# A minibinder against an Escherichia coli leucine-rich repeat protein

A tyrosine stands out from the last strand of the target, a leucine-rich repeat protein from Escherichia coli, where a 76-residue minibinder meets it. All structures and binding outcomes here come from computation, and none has been measured.

Target sequence: MLPTSQLRPSGTFYSNSAETSAGIKSEITPTQIEEARAIGRLYIKDCDIEYLPQLPNEITSVTIENCNNLTTLTGLPVNTQNLSVINCEKLQITDIPSTVKIYILN

Starting binder: SSESDFELRFELIEFLEGFPDEDIENMSEEEKEELFREYERRIREFFRRRGKKIRDLFIRLIDNHLWIRIDLAEDD

The predicted pose of the binder on its target:
């Protein structure tokens, strides 16, 4: 079962990315990807990636926040059911799996 | 402030993912309209309770994808 470090931040959990108030991240680490695989959820925040890395198919919920260099969702897991996009000004939401529900917050 | 906005985001993600939307493709047009009105009501209440104003809210079914777009007004 999931480590307690991810439980109950505002009633749900997200990928255990080591987000600090000070940093913009340049990648999604293998540790973060494995944690997302285990819980089925990936939360990418404040990251300057231009493309999604290879992502496991166990992920069904993806949240992308403040990733201003990301322009495409190529690589979104094929079993994604929920996609939340928060303040991603360049991101084009195209070429996504057929059953994805899309939530956009600006 | 940025800390309160951070907490809002986690609450919002859980809230939106809890919306029942299975079998929307199989709903009558009347059922879809009622569902979307209920989604809108819940979303507007969510933000009202938290002191946030919505600038624009759009709920559409496009190519079998449910799209919910929420544009918040800037804080004063």
């Amino acid at each position: 079962m999931l480590p307690t470090s991810q439980l109950r931040p505002s009633g749900t959990f997200y990928s255990n990315s080591a987000e600090t108030s000070a940093g913009i991240k340049s990648e999604i680490t293998p540790t973060q990807i494995e944690e997302a695989r285990a819980i089925g959820r990936l939360y990418i925040k404040d990251c300057d990636i231009e493309y999604l890395p290879q992502l496991p198919n166990e992920i069904t919920s993806v949240t992308i926040e403040n990733c201003n260099n990301l322009t495409t969702l190529t690589g979104l897991p094929v079993n994604t059911q929920n996609l939340s996009v928060i303040n991603c000004e360049k991101l084009q939401i195209t070429d996504i799996p057929s059953t994805v529900k899309i939530y956009i917050l600006n | 402030s940025s800390e309160s906005d951070f907490e809002l985001r986690f609450e919002l993600i859980e809230f939106l993912e809890g919306f029942p939307d299975e079998d929307i493709e199989n709903m009558s047009e009347e059922e879809k309209e009622e569902l979307f009105r209920e989604y809108e009501r819940r979303i507007r209440e969510f933000f009202r309770r938290r002191g946030k104003k919505i600038r624009d809210l759009f709920i559409r079914l496009i190519d079998n994808h449910l799209w919910i777009r929420i544009d918040l007004a800037e804080d004063d």

That tyrosine is Tyr103. The binder's second strand pairs with the target's backbone from Ile102 to Asn106, while its first helix lies across the neighbouring sheet. Each mutant is compared with the reference, the best design so far. Mutations are always in the binder.

## The second strand and the loop before it

Imagine mutating asparagine 64 to glycine, in a loop where it only grazes the target's Ser98. How does predicted affinity compare?

It is far lower, and no reliable bound arrangement emerges. So light a contact hardly explains this; glycine may loosen the turn leading into the pairing strand.

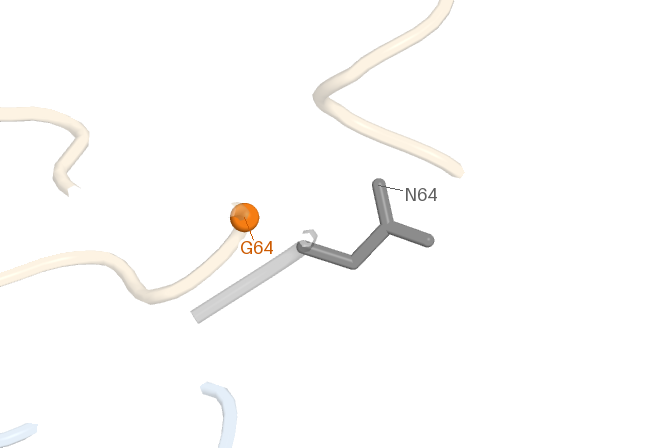
Asparagine 64 to glycine has no target residue close enough to draw; close-ups show old side chains gray, new ones orange and target residues blue. Here and below, any dashes link polar atoms that lie close in one sampled model; the text goes by what most predictions agree on, which may be fewer bonds.

How do glutamate 14 to alanine and aspartate 71 to glycine together affect the modelled bound state? Glu14 has no lasting target contact, while Asp71 hydrogen-bonds to the target's Asn106.

The complex is predicted to be destabilised. Ala14 makes no steady contact, and Gly71 only brushes Asn106. The lost hydrogen bond is a plausible cause, but neither mutation is isolated.

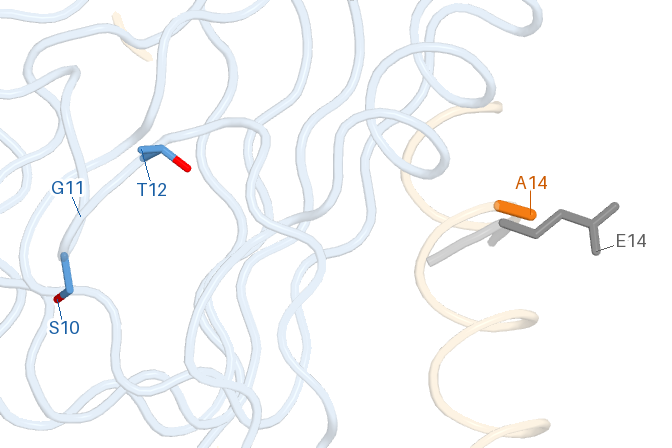
Glutamate 14 to alanine is shown with the target's Ser10, Gly11 and Thr12.

Arg69 rests against the target's Ile104. Is arginine 69 to threonine expected to weaken or strengthen binding?

Weaker binding is predicted. Thr69 still touches Ile104, though its short side chain may cover it less well than arginine's long hydrocarbon stem.

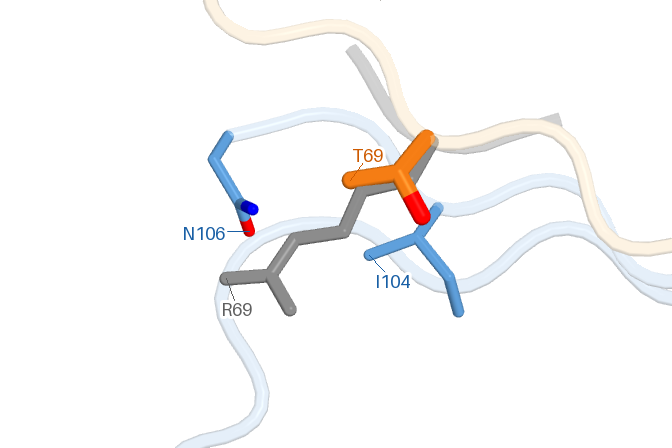
Arginine 69 to threonine is shown with the target's Ile104 and Asn106.

## The first helix and the paired strands

Are phenylalanine 10 to methionine and aspartate 21 to threonine worth keeping for predicted binding? Phe10 lies against the target's Tyr14 and Tyr43, and Asp21 touches and forms a salt bridge with its Lys101.

Yes, predicted binding improves greatly, and this mutant becomes the reference. Met10 keeps only Tyr43, and Thr21 touches Lys101 without a salt bridge. These losses do not explain the gain. Flexible methionine may seat the helix better, but either mutation could be responsible.

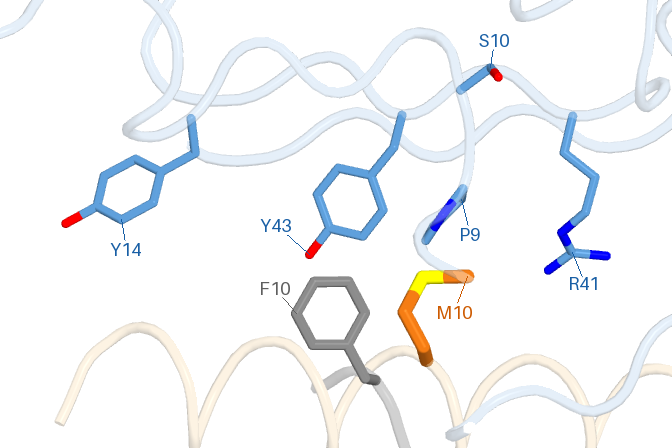
Phenylalanine 10 to methionine is shown with target residues including Tyr14, Arg41 and Tyr43.

Suppose we change glutamate 11 to tyrosine and isoleucine 70 to valine. Glu11 has no steady partner; Ile70 makes backbone hydrogen bonds with the target's Ile104 and Asn106 and leans on Leu105. What happens to predicted affinity?

It falls sharply. Tyr11 finds no partner and Val70 keeps the same contacts, but the binder shifts and its Ile13 loses the target's Ser84. Either mutation might disturb how helix and strand sit together.

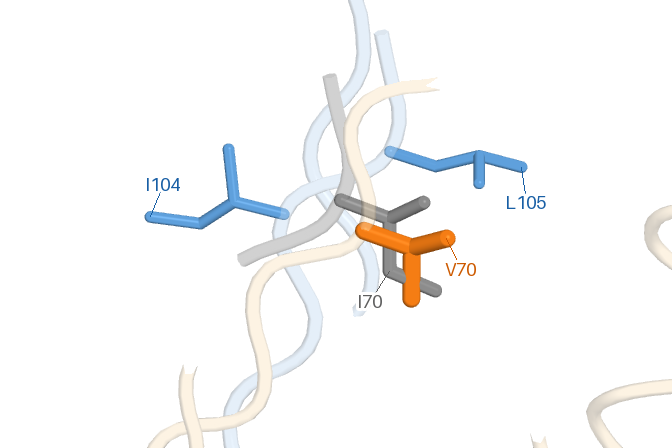
Isoleucine 70 to valine is shown with the target's Ile104 and Leu105.

What do isoleucine 13 to glutamine and isoleucine 68 to tyrosine do to the modelled complex? Ile13 contacts the target's Thr63 and Ser84, while Ile68 pairs with the backbone of Ile102 and Ile104 and touches Tyr103.

They are predicted to destabilise it severely, leaving no dependable placement. Burying a polar amide or crowding Tyr103 with another ring could each be costly.

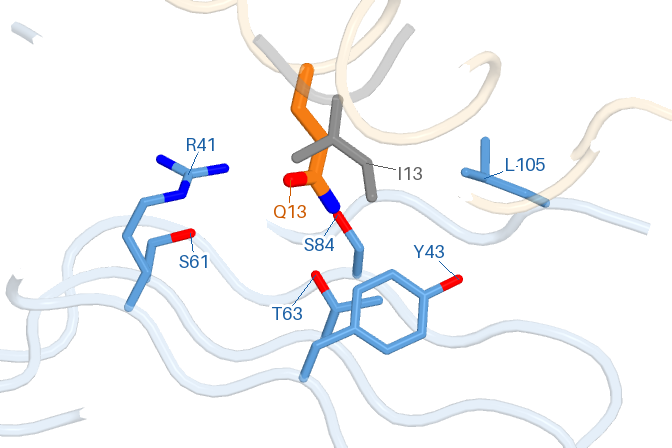
Isoleucine 13 to glutamine, laid onto the earlier pose, is shown with target residues including Thr63, Ser84 and Leu105.

In the reference, Leu72 contributes only backbone hydrogen bonding to the target's Asn106. Should leucine 72 to alanine give weaker or stronger predicted binding?

The prediction is stronger, and this mutant becomes the reference. Ala72 keeps the backbone bonding, and the binder's Ile13 gains contact with the target's Leu105. Removing bulk may let the helix settle closer.

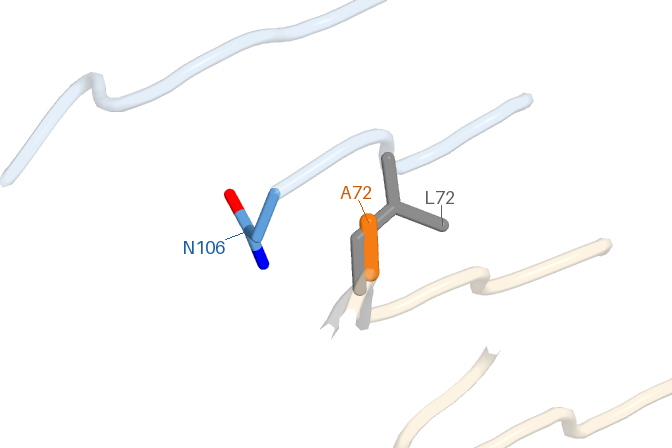
Leucine 72 to alanine is shown with the target's Asn106.

## Loops and the interface rim

Would aspartate 63 to glycine with histidine 65 to asparagine be worth adopting for predicted binding? Asp63 has no steady contact. His65 touches the target's Ile96, Ser98 and Ile102 and hydrogen-bonds to the Val100 backbone.

Not especially: predicted binding barely changes, and the reference stays. Gly63 remains unengaged. Asn65 loses Ile96 but adds hydrogen bonds to the backbone of Pro97 and Ser98, while the binder's Asn64 settles against Ser98. Gains and losses may cancel.

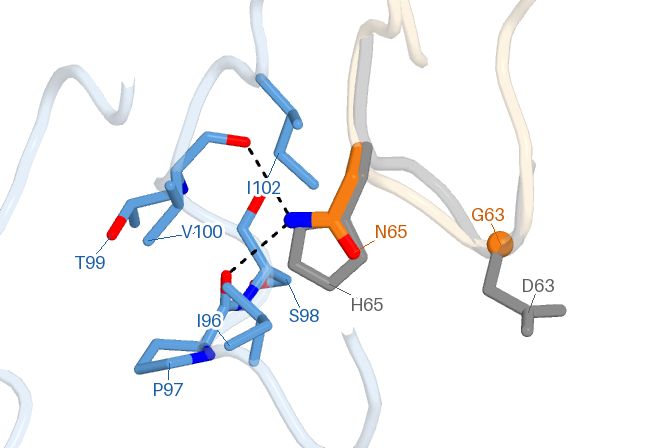
Histidine 65 to asparagine and aspartate 63 to glycine are shown with the target's Ile96 through Val100 and Ile102, the old binder laid onto the new pose.

Picture serine 2 to proline, at a loop position with no lasting target contact. How does computed affinity compare?

It is roughly unchanged. Pro2 also stays unengaged, so its rigidity probably matters little here.

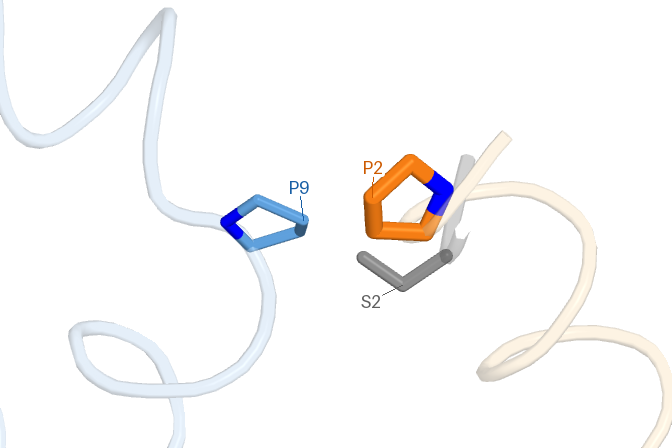
Serine 2 to proline is shown with the target's Pro9, the old binder laid onto the new pose.

How does glutamate 30 to glycine, at a second-helix position without a target partner, affect the modelled bound state?

It is predicted to be essentially unaltered. Glycine can weaken helices, but Gly30 is probably too remote to disturb the interface.

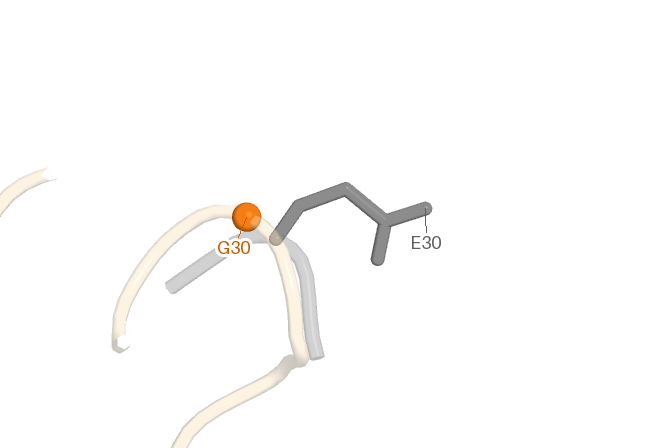
Glutamate 30 to glycine is shown with no target residue close enough to draw.

Do arginine 9 to lysine and arginine 55 to lysine weaken or strengthen predicted binding? Arg9 forms a salt bridge with the target's Glu65 and touches Ile86; Arg55 has no steady contact.

Probably neither; the predictions are about equal. Lys55 stays unengaged, and Lys9 loses Ile86 but keeps the salt bridge, suggesting that either positive side chain can serve.

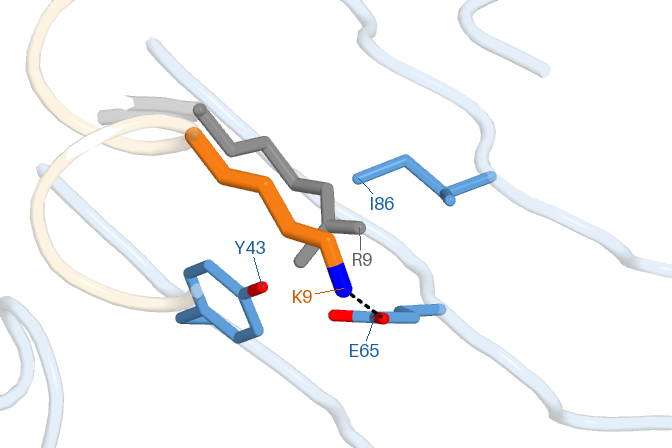
Arginine 9 to lysine is shown with the target's Tyr43, Glu65 and Ile86.

Is histidine 65 to asparagine alone worth keeping for predicted binding, given His65's contacts with the target's Ile96, Ser98, Val100 and Ile102?

Not particularly, as predicted binding hardly moves. Asn65 again trades Ile96 for backbone hydrogen bonds to Pro97 and Ser98. This target loop seems to accept either ring packing or extra polar bonding.

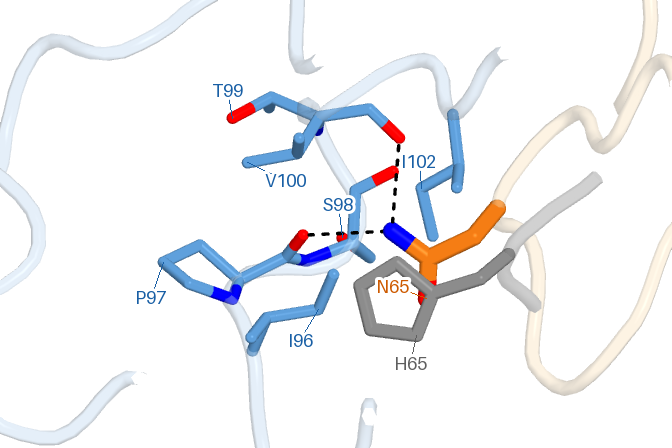
Histidine 65 to asparagine is shown with the target's Ile96 through Val100 and Ile102.

## In and around the first helix

Consider leucine 16 to methionine, where Leu16 lies against the target's Tyr103. How does predicted affinity compare?

It is comparable, and the reference stays. Met16 keeps Tyr103, although the binder's Ile13 loses the target's Thr63. A similarly sized hydrophobic side chain appears sufficient.

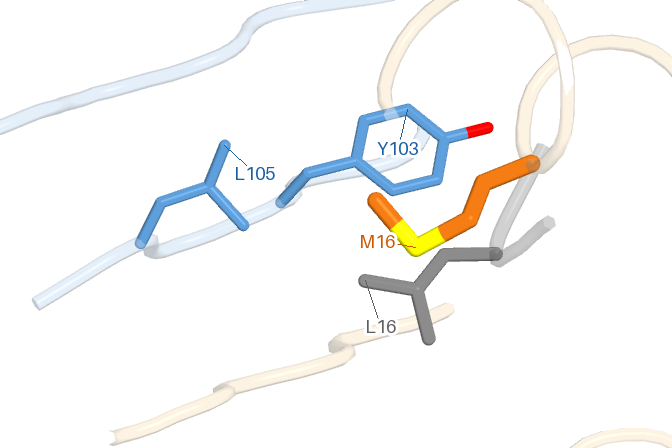
Leucine 16 to methionine is shown with the target's Tyr103 and Leu105.

Glu14 just grazes the target's Arg41 in this reference. What does glutamate 14 to phenylalanine do to the modelled complex?

It is predicted to destabilise it, even though Phe14 now rests on Arg41. Losing a negative charge near that arginine may outweigh the added contact, which would also fit the earlier mutant containing Ala14.

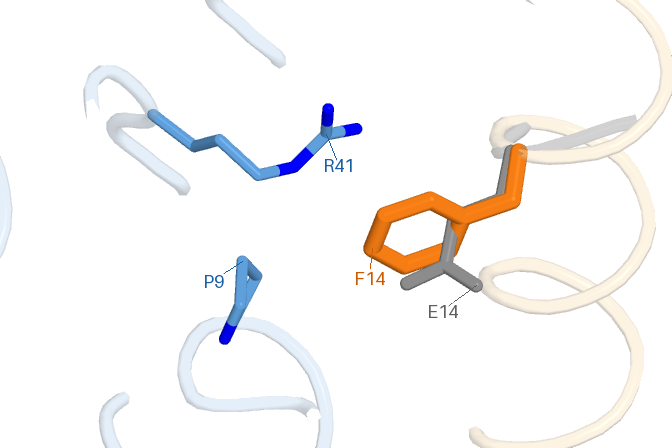
Glutamate 14 to phenylalanine is shown with the target's Pro9 and Arg41, the old binder laid onto the new pose.

Glu3 has no steady target contact. Is glutamate 3 to methionine expected to bind more weakly or more strongly?

Predicted binding is about equal. Met3 finds no partner either, so its hydrophobic surface presumably goes unused.

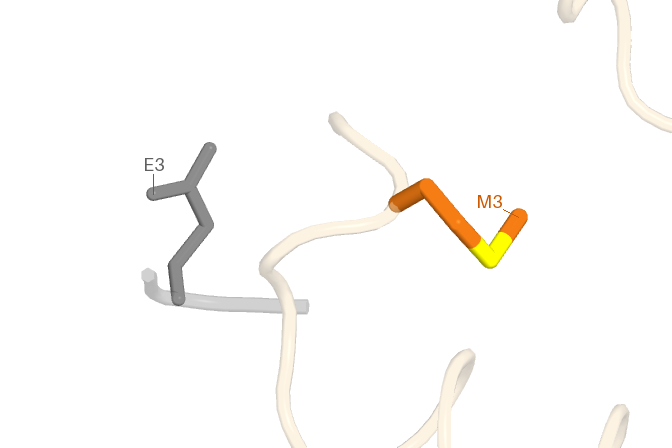
Glutamate 3 to methionine is shown with the old binder laid onto the new pose and no target residue close enough to draw.

Would predicted binding justify keeping leucine 16 to histidine with isoleucine 68 to leucine? Both original residues touch the target's Tyr103, and Ile68 also pairs with the backbone of Ile102 and Ile104.

No, predicted binding declines steeply, and the binder cannot be placed with confidence. Polar histidine may suit this patch poorly, or leucine may support the strand less well than beta-branched isoleucine; their effects cannot be separated.

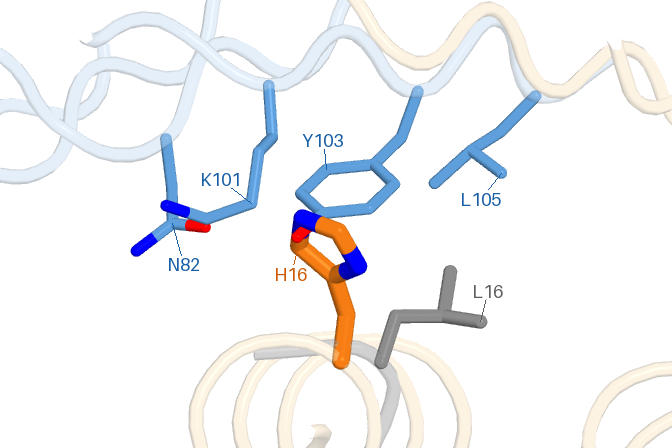
Leucine 16 to histidine, laid onto the earlier pose, is shown with the target's Asn82, Lys101, Tyr103 and Leu105.

Imagine isoleucine 13 to leucine, where Ile13 spans the target's Thr63, Ser84 and Leu105. How does predicted affinity compare?

It is lower. Leu13 retains only Leu105, suggesting that isoleucine's shape matters beyond its hydrophobicity.

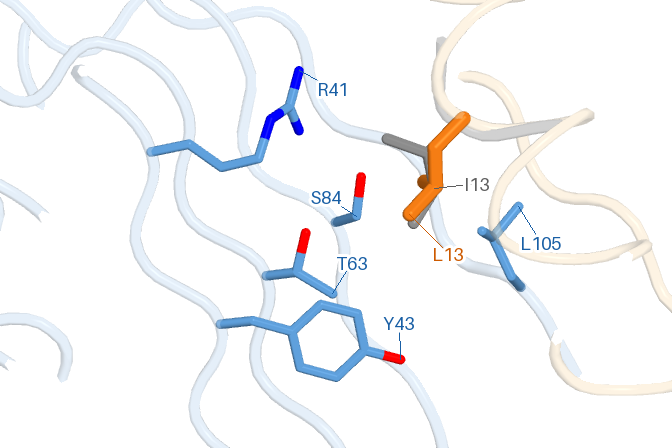
Isoleucine 13 to leucine is shown with target residues including Thr63, Ser84 and Leu105.

## What this target wants

The best design carries phenylalanine 10 to methionine, aspartate 21 to threonine and leucine 72 to alanine. It is predicted to bind far better than the start, with a confidently modelled interface.

Final binder: SSESDFELRMELIEFLEGFPTEDIENMSEEEKEELFREYERRIREFFRRRGKKIRDLFIRLIDNHLWIRIDAAEDD

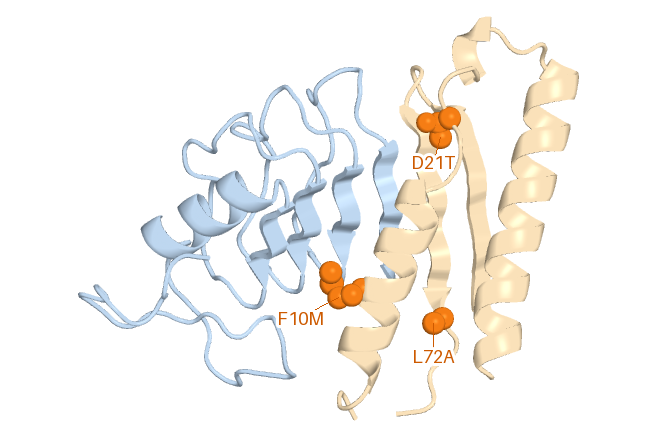
The whole final complex shows the target pale blue, the binder pale orange and the mutated side chains as orange spheres.

The predictions favor a binder strand whose positions 66, 68, 70 and 72 pair with the target's Ile102, Ile104 and Asn106. They favor isoleucine at 68 and 70 and aspartate at 71, although these were changed only in pairs, along with long Arg69 and small Ala72. The binder's Trp67, never varied, covers the target's Ile93, Ile102 and Ile104, and position 65 takes histidine or asparagine.

On the helix side, they favor Ile13 across the target's Thr63, Ser84 and Leu105, leucine or methionine at 16 against Tyr103, and Met10 together with loop residue Thr21. The model pairs a positive residue at 9 with the target's Glu65, and the unvaried Glu17 with its Arg41.

The predictions argue against glycine at binder position 64, phenylalanine at 14, threonine at 69 and leucine at 13, and less certainly against polar residues at 13 or 16. Mutations at unengaged positions 2, 3 and 30 offer no predicted gain.